How does a binder grip a surface that is both greasy and charged? This site, on an IS116/IS110/IS902 family transposase, is mostly helical, and its leucines, valine and prolines lie among arginines. Nonpolar groups gain from burial, while an arginine's charged tip needs water or a polar partner.

The target sequence was: MAESSTTLTELHGIGDLLAAKILTRTAGVGRFRSEAAFASYCGVAPLEVSSGDVKRHRLSRAGDRQLNSALHVMAITQIRHPTPGQAYYQRKRAEGKGHKEALRCLKRRLADVVYRTMLRDRDPSLIAPA

The binder was a 126-residue nanobody, which began as: QVQLQESGGGLVQAGGSLTLSCAVSGLISSIYNMGWFRQAPGKEREFVAAIDLVFDTPYYTDSVKGRFTISRDNAKNTVFLQMNSLKPEDTAVYYCAATTRFSFYWSTSESDYDYWGQGTQVTVSS

Folding the sequences together gives this model.
């Protein structure tokens, strides 16, 4: 049996410390039903509601501030270097999006990458041939 | 598991155009990159183009830049290779390939691609 090491560190912008934070704060990727659910938990989905009827317990558990911060660090690192994220960000800017919107687009896609990577690490059958 | 099926090959005159398609089935959510390789008779298979399915960023070998365009249909899990200004040198069997490894956004090495289609023949006559 191979050890339970993560491949998150193979992703641009994720070093050992950030990978450990992501794994710890996720507390098992299997608890999320979808990429959208994980992105929402990370606070990078296109959420239009942020107040109003949100209950105190639900608001305190609505997302994870450390996961949000981790994705932000990852995104900024990618933008500053010749990475897939920089290319994507620059394309969104060329399409007319402002910095903030382009960065949000990038973070949303990076959340999907992080989610898929953790799924693959946990259950190789999701990515392996039969 | 992932299965790939190419289509759209055929015979075309030099200067003409052709569109190749690669239909993807199976566990598509685990694919990070798709690419096209080609193999001319008596030669090794060579990289043509790839697209990053996370960001939709295209990449090309130098000999096809400006003539070929790789793209994706978001709705149908299909990747396309639009080939314009075709030359006899483009004659080859074209293979669609995919990888589930996200260590870099694309690779020119065929050993980095886990899944392959059967190939479709493209013949460019002068």
């Amino acid at each position: 049996m191979a050890e339970s090491s993560t491949t998150l560190t193979e992703l641009h912008g994720i070093g050992d410390l950030l990978a450990a934070k992501i794994l710890t704060r996720t507390a098992g990727v299997g608890r999320f039903r979808s990429e959208a659910a994980f992105a929402s938990y990370c606070g990078v989905a296109p959420l239009e509601v942020s107040s109003g009827d949100v209950k105190r317990h639900r608001l305190s558990r609505a997302g994870d501030r450390q996961l949000n911060s981790a994705l932000h660090v990852m995104a900024i690192t990618q933008i500053r270097h010749p990475t897939p994220g920089q290319a994507y960000y620059q394309r969104k800017r060329a399409e007319g999006k402002g910095h903030k919107e382009a960065l949000r687009c990038l973070k949303r896609r990076l959340a999907d990458v992080v989610y898929r990577t953790m799924l693959r690490d946990r259950d190789p059958s999701l990515i392996a041939p039969a | 598991q992932v299965q790939l099926q190419e289509s759209g090959g055929g015979l075309v005159q030099a200067g003409g155009s052709l569109t190749l398609s690669c239909a993807v089935s199976g566990l598509i959510s685990s694919i990070y990159n798709m690419g096209w390789f080609r193999q001319a008779p008596g030669k090794e298979r060579e990289f043509v183009a790839a697209i990053d399915l996370v960001f939709d960023t295209p990449y090309y070998t130098d000999s096809v830049k400006g003539r070929f365009t790789i793209s994706r249909d978001n709705a149908k899990n299909t990747v396309f290779l639009q080939m314009n200004s075709l030359k006899p040198e483009d004659t080859a069997v074209y293979y669609c390939a995919a990888t589930t490894r996200f260590s870099f956004y694309w690779s020119t090495s065929e050993s980095d691609y886990d899944y392959w289609g059967q190939g479709t023949q493209v013949t460019v006559s002068s």

Every structure and binding effect described here was computed, not measured. Residues are numbered sequentially along each chain, without an antibody numbering scheme. All mutations were in the binder, and each mutant was built on the best design so far, which we'll call the baseline.

## Mutant 1: F55L and Y115D

The F55L and Y115D changes were predicted to hurt binding. In the binder's CDR2 loop, F55 had nestled among target residues P84, G85, Y88, L106, R109 and L110, whereas Y115 in CDR3 only grazed target P129. The mutant could not be placed reliably. Losing the well-surrounded ring seems the likelier cause, though the mutations were not separated.

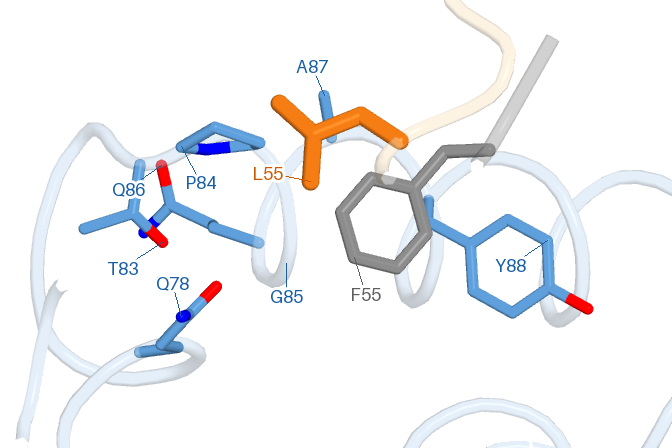
F55L is overlaid on the baseline's pose near target P84, G85 and Y88, with the old side chain gray, the new one orange and target residues blue. Only one of the repeated predictions is pictured each time, with dashes for its possible hydrogen bonds; the text follows the consensus of the predictions, so the two can differ.

## Mutant 2: D52L and T100I

If tested, D52L with T100I should come out ahead of the baseline, according to the prediction. In CDR2, leucine settled against target P84, which aspartate had hardly reached. In CDR3, isoleucine met target I127, and nearby binder F104 gained contacts with target H12, Q78 and L110. The added packing apparently outweighed lost hydrogen bonds to target R91, R109 and R120. Both mutations were carried forward.

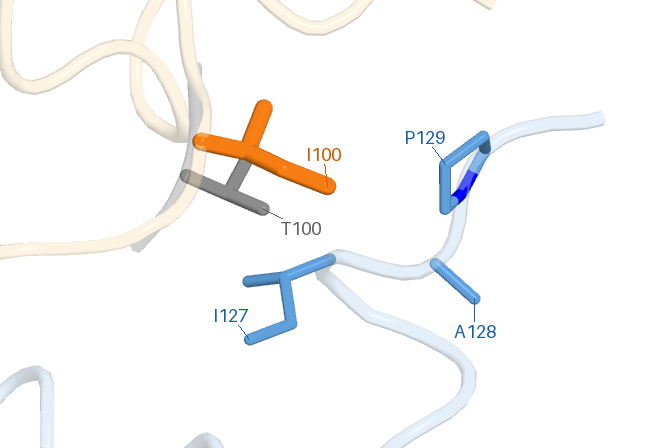
T100I is shown beside target I127, A128 and P129.

## Mutant 3: L52D, T57Y and F102W

Benchmarked against the baseline, the L52D, T57Y and F102W mutant ranked far higher for predicted binding. Binder position 52 returned to aspartate and eased off target P84. Where threonine had touched that proline, Y57 lay against target A87, Y88 and R91. In CDR3, W102 kept phenylalanine's contacts with target L11 and V113 and added Q78 and L110. The larger aromatics plausibly filled the surface better, but neither can take sole credit. This became the baseline.

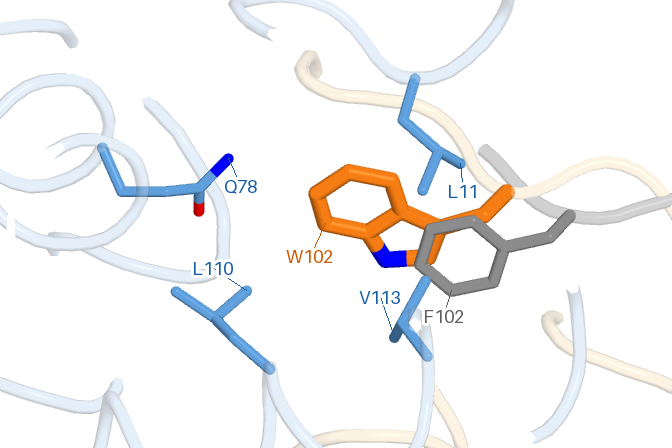
F102W is shown among target L11, Q78, L110 and V113.

## Mutant 4: D52W and Y57Q

In the D52W and Y57Q mutant, the modelled interaction was greatly weakened. Tryptophan covered target P84. Glutamine still touched target A87 and hydrogen-bonded to R91, but gave up tyrosine's packing against Y88 and R91. Binder W102 also lost target Q78 and L110. New hydrogen bonds seem to have been poor payment for that aromatic packing, and the baseline stood.

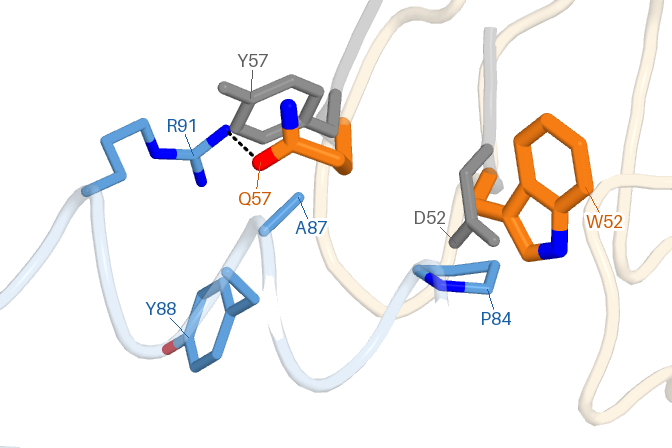
Y57Q and D52W appear with target P84, A87, Y88 and R91.

## Mutant 5: D56N and F104G

D56N and F104G, within the binding loops, favored binding in the prediction. Binder position 56 kept its backbone hydrogen bond to target R91. Glycine surrendered the ring's contacts with target H12, T77, Q78, H81 and T83, yet its neighbors gained: binder S103 paired backbone to backbone with target H12, and binder Y105 both touched and hydrogen-bonded to that histidine. Perhaps a small, flexible residue let CDR3 settle differently, though D56N may have contributed. Both joined the baseline.

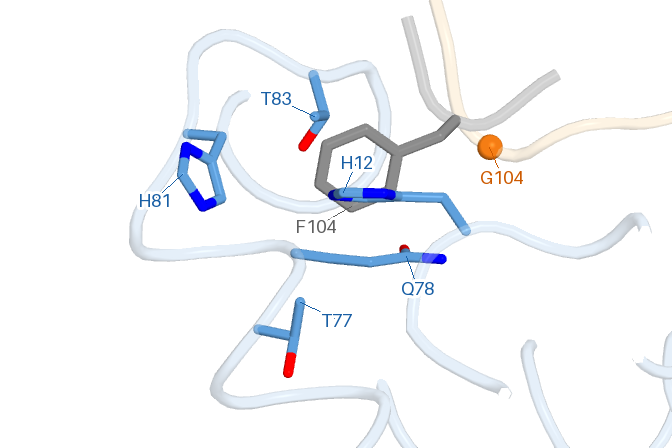
F104G is shown with target H12, T77, Q78, H81 and T83.

## Mutant 6: S30E, Y32W and Y57F

Under S30E, Y32W and Y57F, predicted affinity went down. In CDR1, E30 stayed peripheral, and W32 added target V113 to tyrosine's contact with R116. F57 kept a ring against target A87 and R91, but binder N56 lost its backbone bond to that arginine. That loss may have outweighed the extra packing, and none of the mutations was kept.

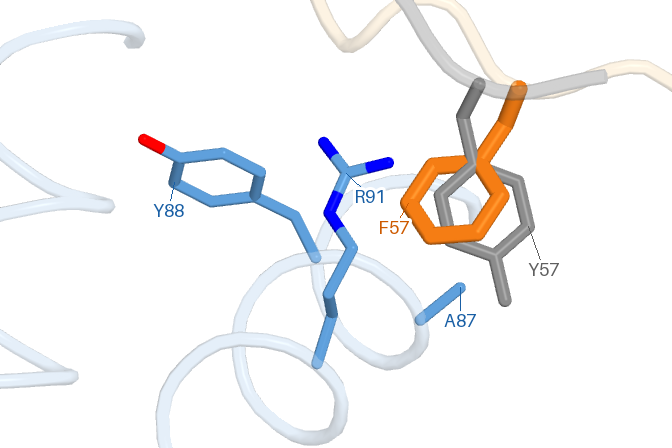
Y57F appears beside target A87, Y88 and R91.

## Mutant 7: L27V and N56G

The L27V and N56G changes hurt computed binding badly. In CDR1, valine merely brushed target L126, as leucine had. G56, however, made no stable contact, and the backbone bonds from binder positions 55 and 56 to target R91 both vanished. Binder W106 also let go of target P82 and A87. Backbone bonds depend on loop shape, which glycine may have loosened here.

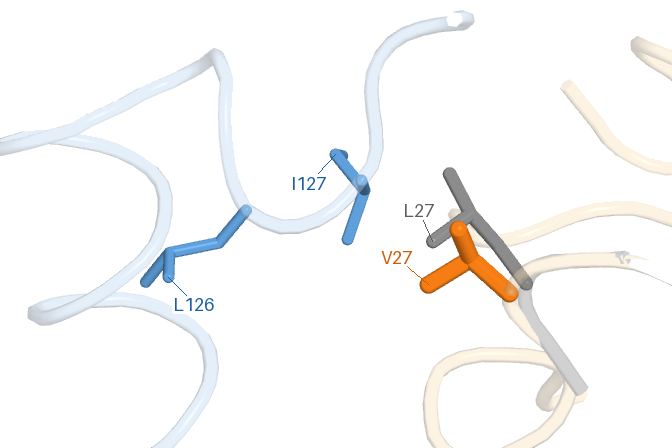
L27V is shown near target L126 and I127.

## Mutant 8: I31G and D52N

Put to the test, I31G with D52N would be expected to finish behind the baseline. Before and after, binder position 31 only skimmed target R116, and position 52 only skimmed target P84. Binder W102 traded target L110 for P84, but the contacts offered no clear explanation.

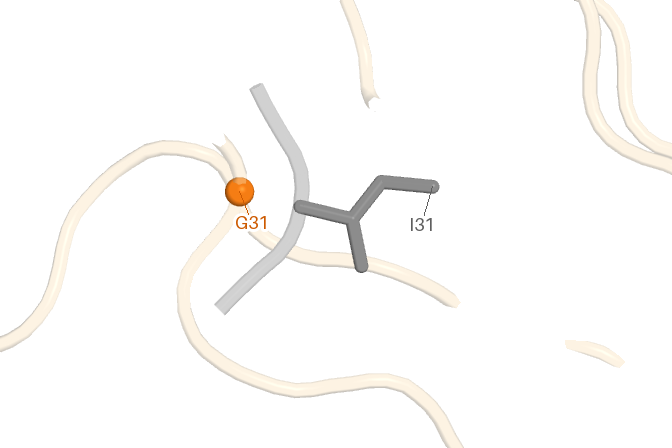
I31G is shown with no target residue near enough to draw.

## Mutant 9: Y57F, S103D and Y105F

Against the baseline, the Y57F, S103D and Y105F mutant ranked far lower for predicted binding. Binder S103 and Y105 had both hydrogen-bonded to target H12, while Y57 had rested on target A87 and R91. No dependable pose emerged, so we can only suspect that removing hydroxyls and adding a charge disturbed those arrangements.

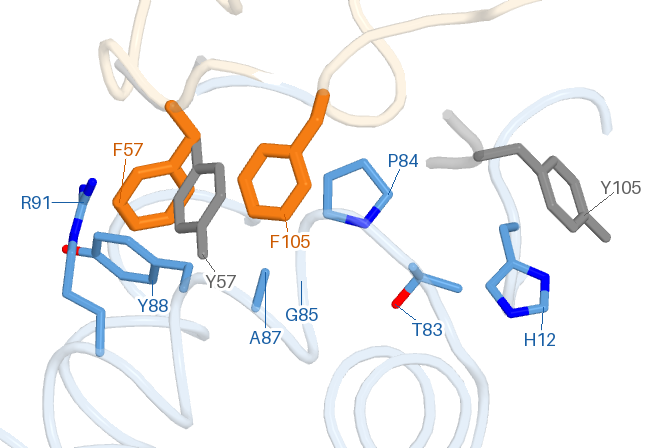
Y105F and Y57F are overlaid on the baseline's pose near target H12, P84, A87 and R91.

## Mutant 10: S29W and Y57W

In the S29W and Y57W mutant, the computed interaction was much weaker. W29 leaned on target R116, replacing serine's backbone hydrogen bond. W57 touched the same target residues as tyrosine, A87 and R91, but binder N56 lost its bond to R91 and binder W106 lost target P82 and A87. The bulkier rings may have displaced their neighbors.

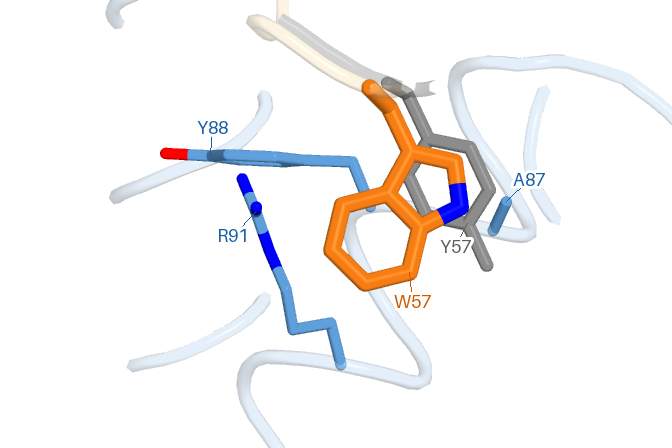
Y57W is shown against target A87, Y88 and R91.

## Mutant 11: Y32P and G104F

Y32P and G104F within the binding loops strongly disfavored predicted binding. Binder Y32 had lain against target R116, while G104 made only glancing contacts, and the mutant had no trustworthy placement. Earlier baselines had accommodated F104, so suspicion falls more on proline, which removes the aromatic ring and constrains the CDR1 backbone.

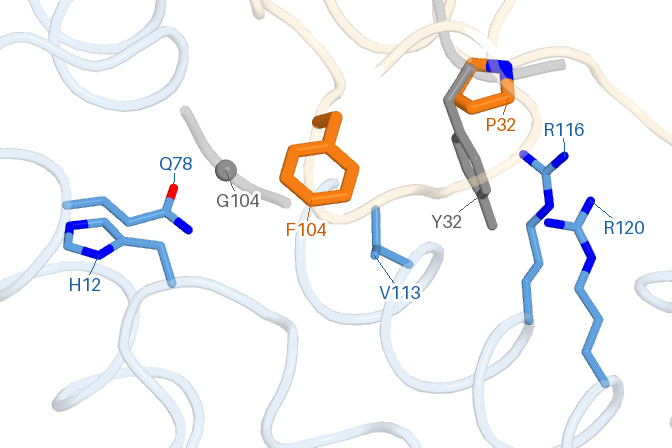
G104F and Y32P are overlaid on the baseline's pose with target H12, Q78, V113, R116 and R120.

## Mutant 12: Y57I and W106H

Under Y57I and W106H, modelled affinity fell. Isoleucine touched target P84, A87 and Y88 but missed R91. In CDR3, histidine retained target T83 and P84, yet lost tryptophan's contact with A87 and its hydrogen bond to the P82 backbone. Both smaller side chains seem to have done only part of the job.

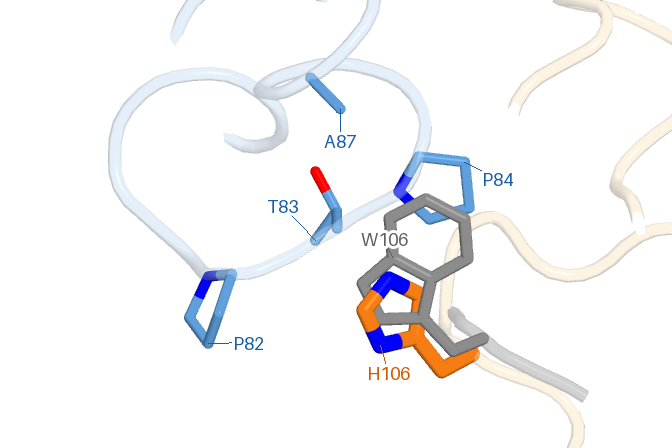
W106H appears beside target P82, T83, P84 and A87.

## Mutant 13: F55I, Y57I and I100L

The F55I, Y57I and I100L changes were predicted to hurt binding severely. The two CDR2 rings had covered the target around P84, Y88 and R91, while binder I100 had touched target I127 and bonded through its backbone to R120. As with the earlier mutant carrying F55L, no reliable pose was found, suggesting that a branched aliphatic side chain replaces that flat ring poorly.

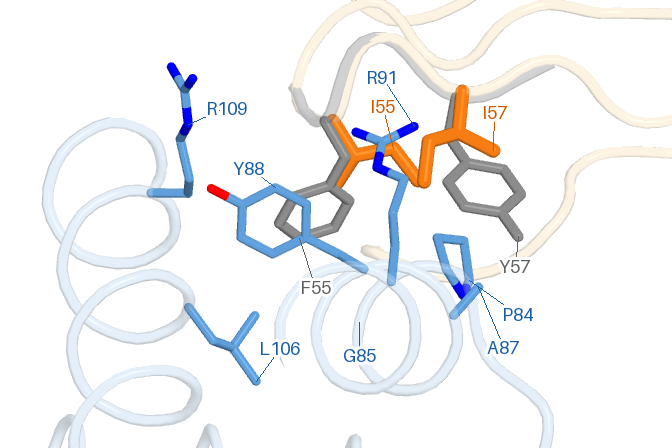
F55I and Y57I are overlaid on the baseline's pose among target P84, Y88, R91, L106 and R109.

## Mutant 14: S29T, Y32F and Y105L

If tested, S29T, Y32F and Y105L together would be expected to come out about level with the baseline. T29 exchanged a backbone bond to target R116 for contact with L126. F32 held target R116 and added V113, and L105 stayed against target H12 without the hydrogen bond. Packing gains may have balanced polar losses. The baseline was retained.

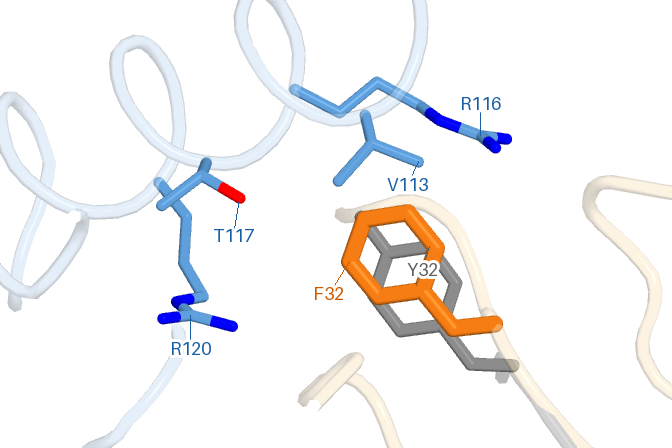
Y32F is shown with target V113, R116, T117 and R120.

## Mutant 15: S29W and V54E

Compared with the baseline, the S29W and V54E mutant ranked lower for computed binding. Valine in CDR2 had rested against target R109 and V113. Glutamate formed salt bridges with target R109 and R116, but also approached the negatively charged D112. Repulsion and the cost of shedding water may have cancelled the benefit, although W29 also lost the backbone bond to target R116 again.

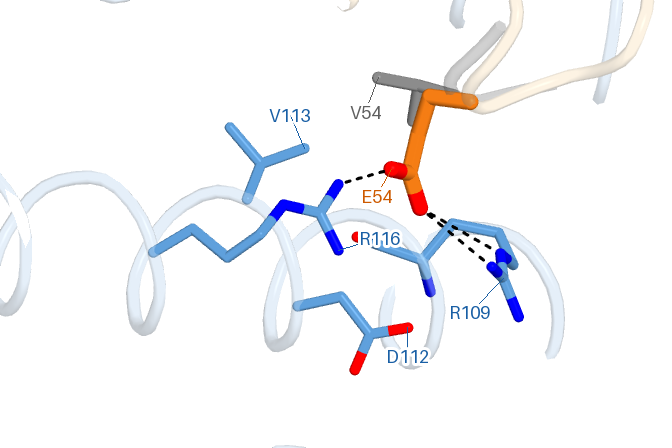
V54E appears among target R109, D112, V113 and R116.

## Mutant 16: S30E and W106M

In the S30E and W106M mutant, the predicted interaction was sharply weakened. E30 made a salt bridge with target R116, which serine had scarcely touched. Methionine kept target T83 and P84 but lost A87 and the bond to P82, having no side-chain donor. Binder N56 and Y57 also came away from target R91. The salt bridge apparently could not cover those losses.

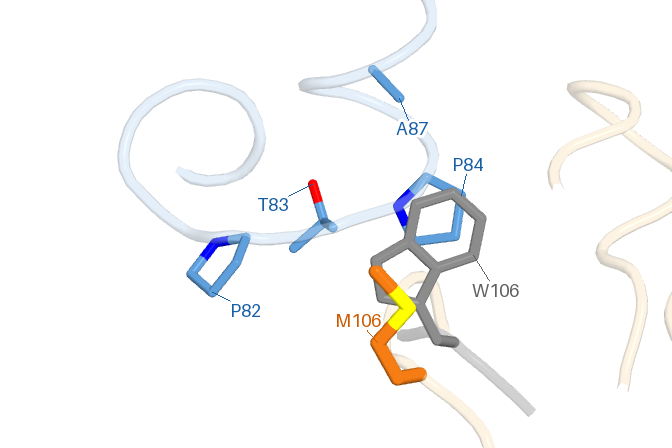
W106M is shown beside target P82, T83, P84 and A87.

## Mutant 17: Y32Q, W102V and W106K

Under Y32Q, W102V and W106K, computed affinity dropped steeply. These aromatics had covered separate target patches: Y32 at R116, W102 at L110 and V113, and W106 around P84. The mutant could not be positioned with confidence. Losing so much ring surface is a plausible cause, but we cannot divide the blame.

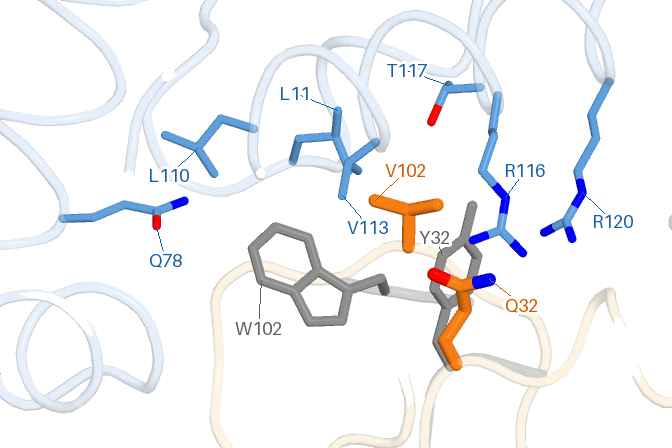
W102V and Y32Q are overlaid on the baseline's pose near target L11, Q78, L110, V113 and R116.

## What this target wants

The best design was mutant 5, which carried D56N, T57Y, T100I, F102W and F104G relative to the start. It ranked far above the starting nanobody for predicted binding, and its interface was modelled with confidence.

Its sequence was: QVQLQESGGGLVQAGGSLTLSCAVSGLISSIYNMGWFRQAPGKEREFVAAIDLVFNYPYYTDSVKGRFTISRDNAKNTVFLQMNSLKPEDTAVYYCAATIRWSGYWSTSESDYDYWGQGTQVTVSS

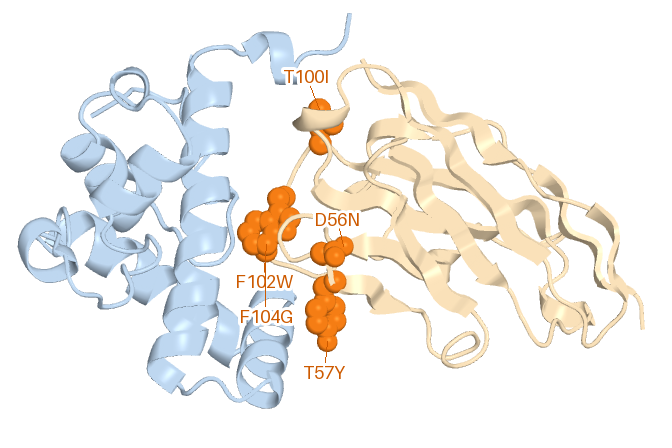
The whole final complex is shown with the target pale blue, the binder pale orange and the side chains that differ from the start as orange spheres.

Because mutations always came in groups, preferences at single positions remain inferences. In the binder's CDR2, the predictions favor a nonpolar V54 against target V113, a phenylalanine at 55 among target P84, Y88 and L106, and a tyrosine at 57 along target A87 and R91. They also favor a loop shape that lets the backbone at 55 and 56 bond to that arginine.

In CDR3, they favor isoleucine at 100 against target I127, tryptophan at 102 over target L110 and V113, and tryptophan at 106, which both packs and bonds to the target's P82 backbone. Glycine at binder position 104 accompanied hydrogen bonds from its neighbors to target H12. In CDR1, they favor tyrosine at 32 against target R116, with phenylalanine apparently tolerated.

The predictions argue against shrinking the binder's rings at 55, 57, 102 and 106, against glycine at 56 or proline at 32, and against extra bulk at 29 or 57. Nor do they reward adding acidic residues simply because the site is rich in arginine. They favor meeting those arginines with well-fitted rings and backbone hydrogen bonds.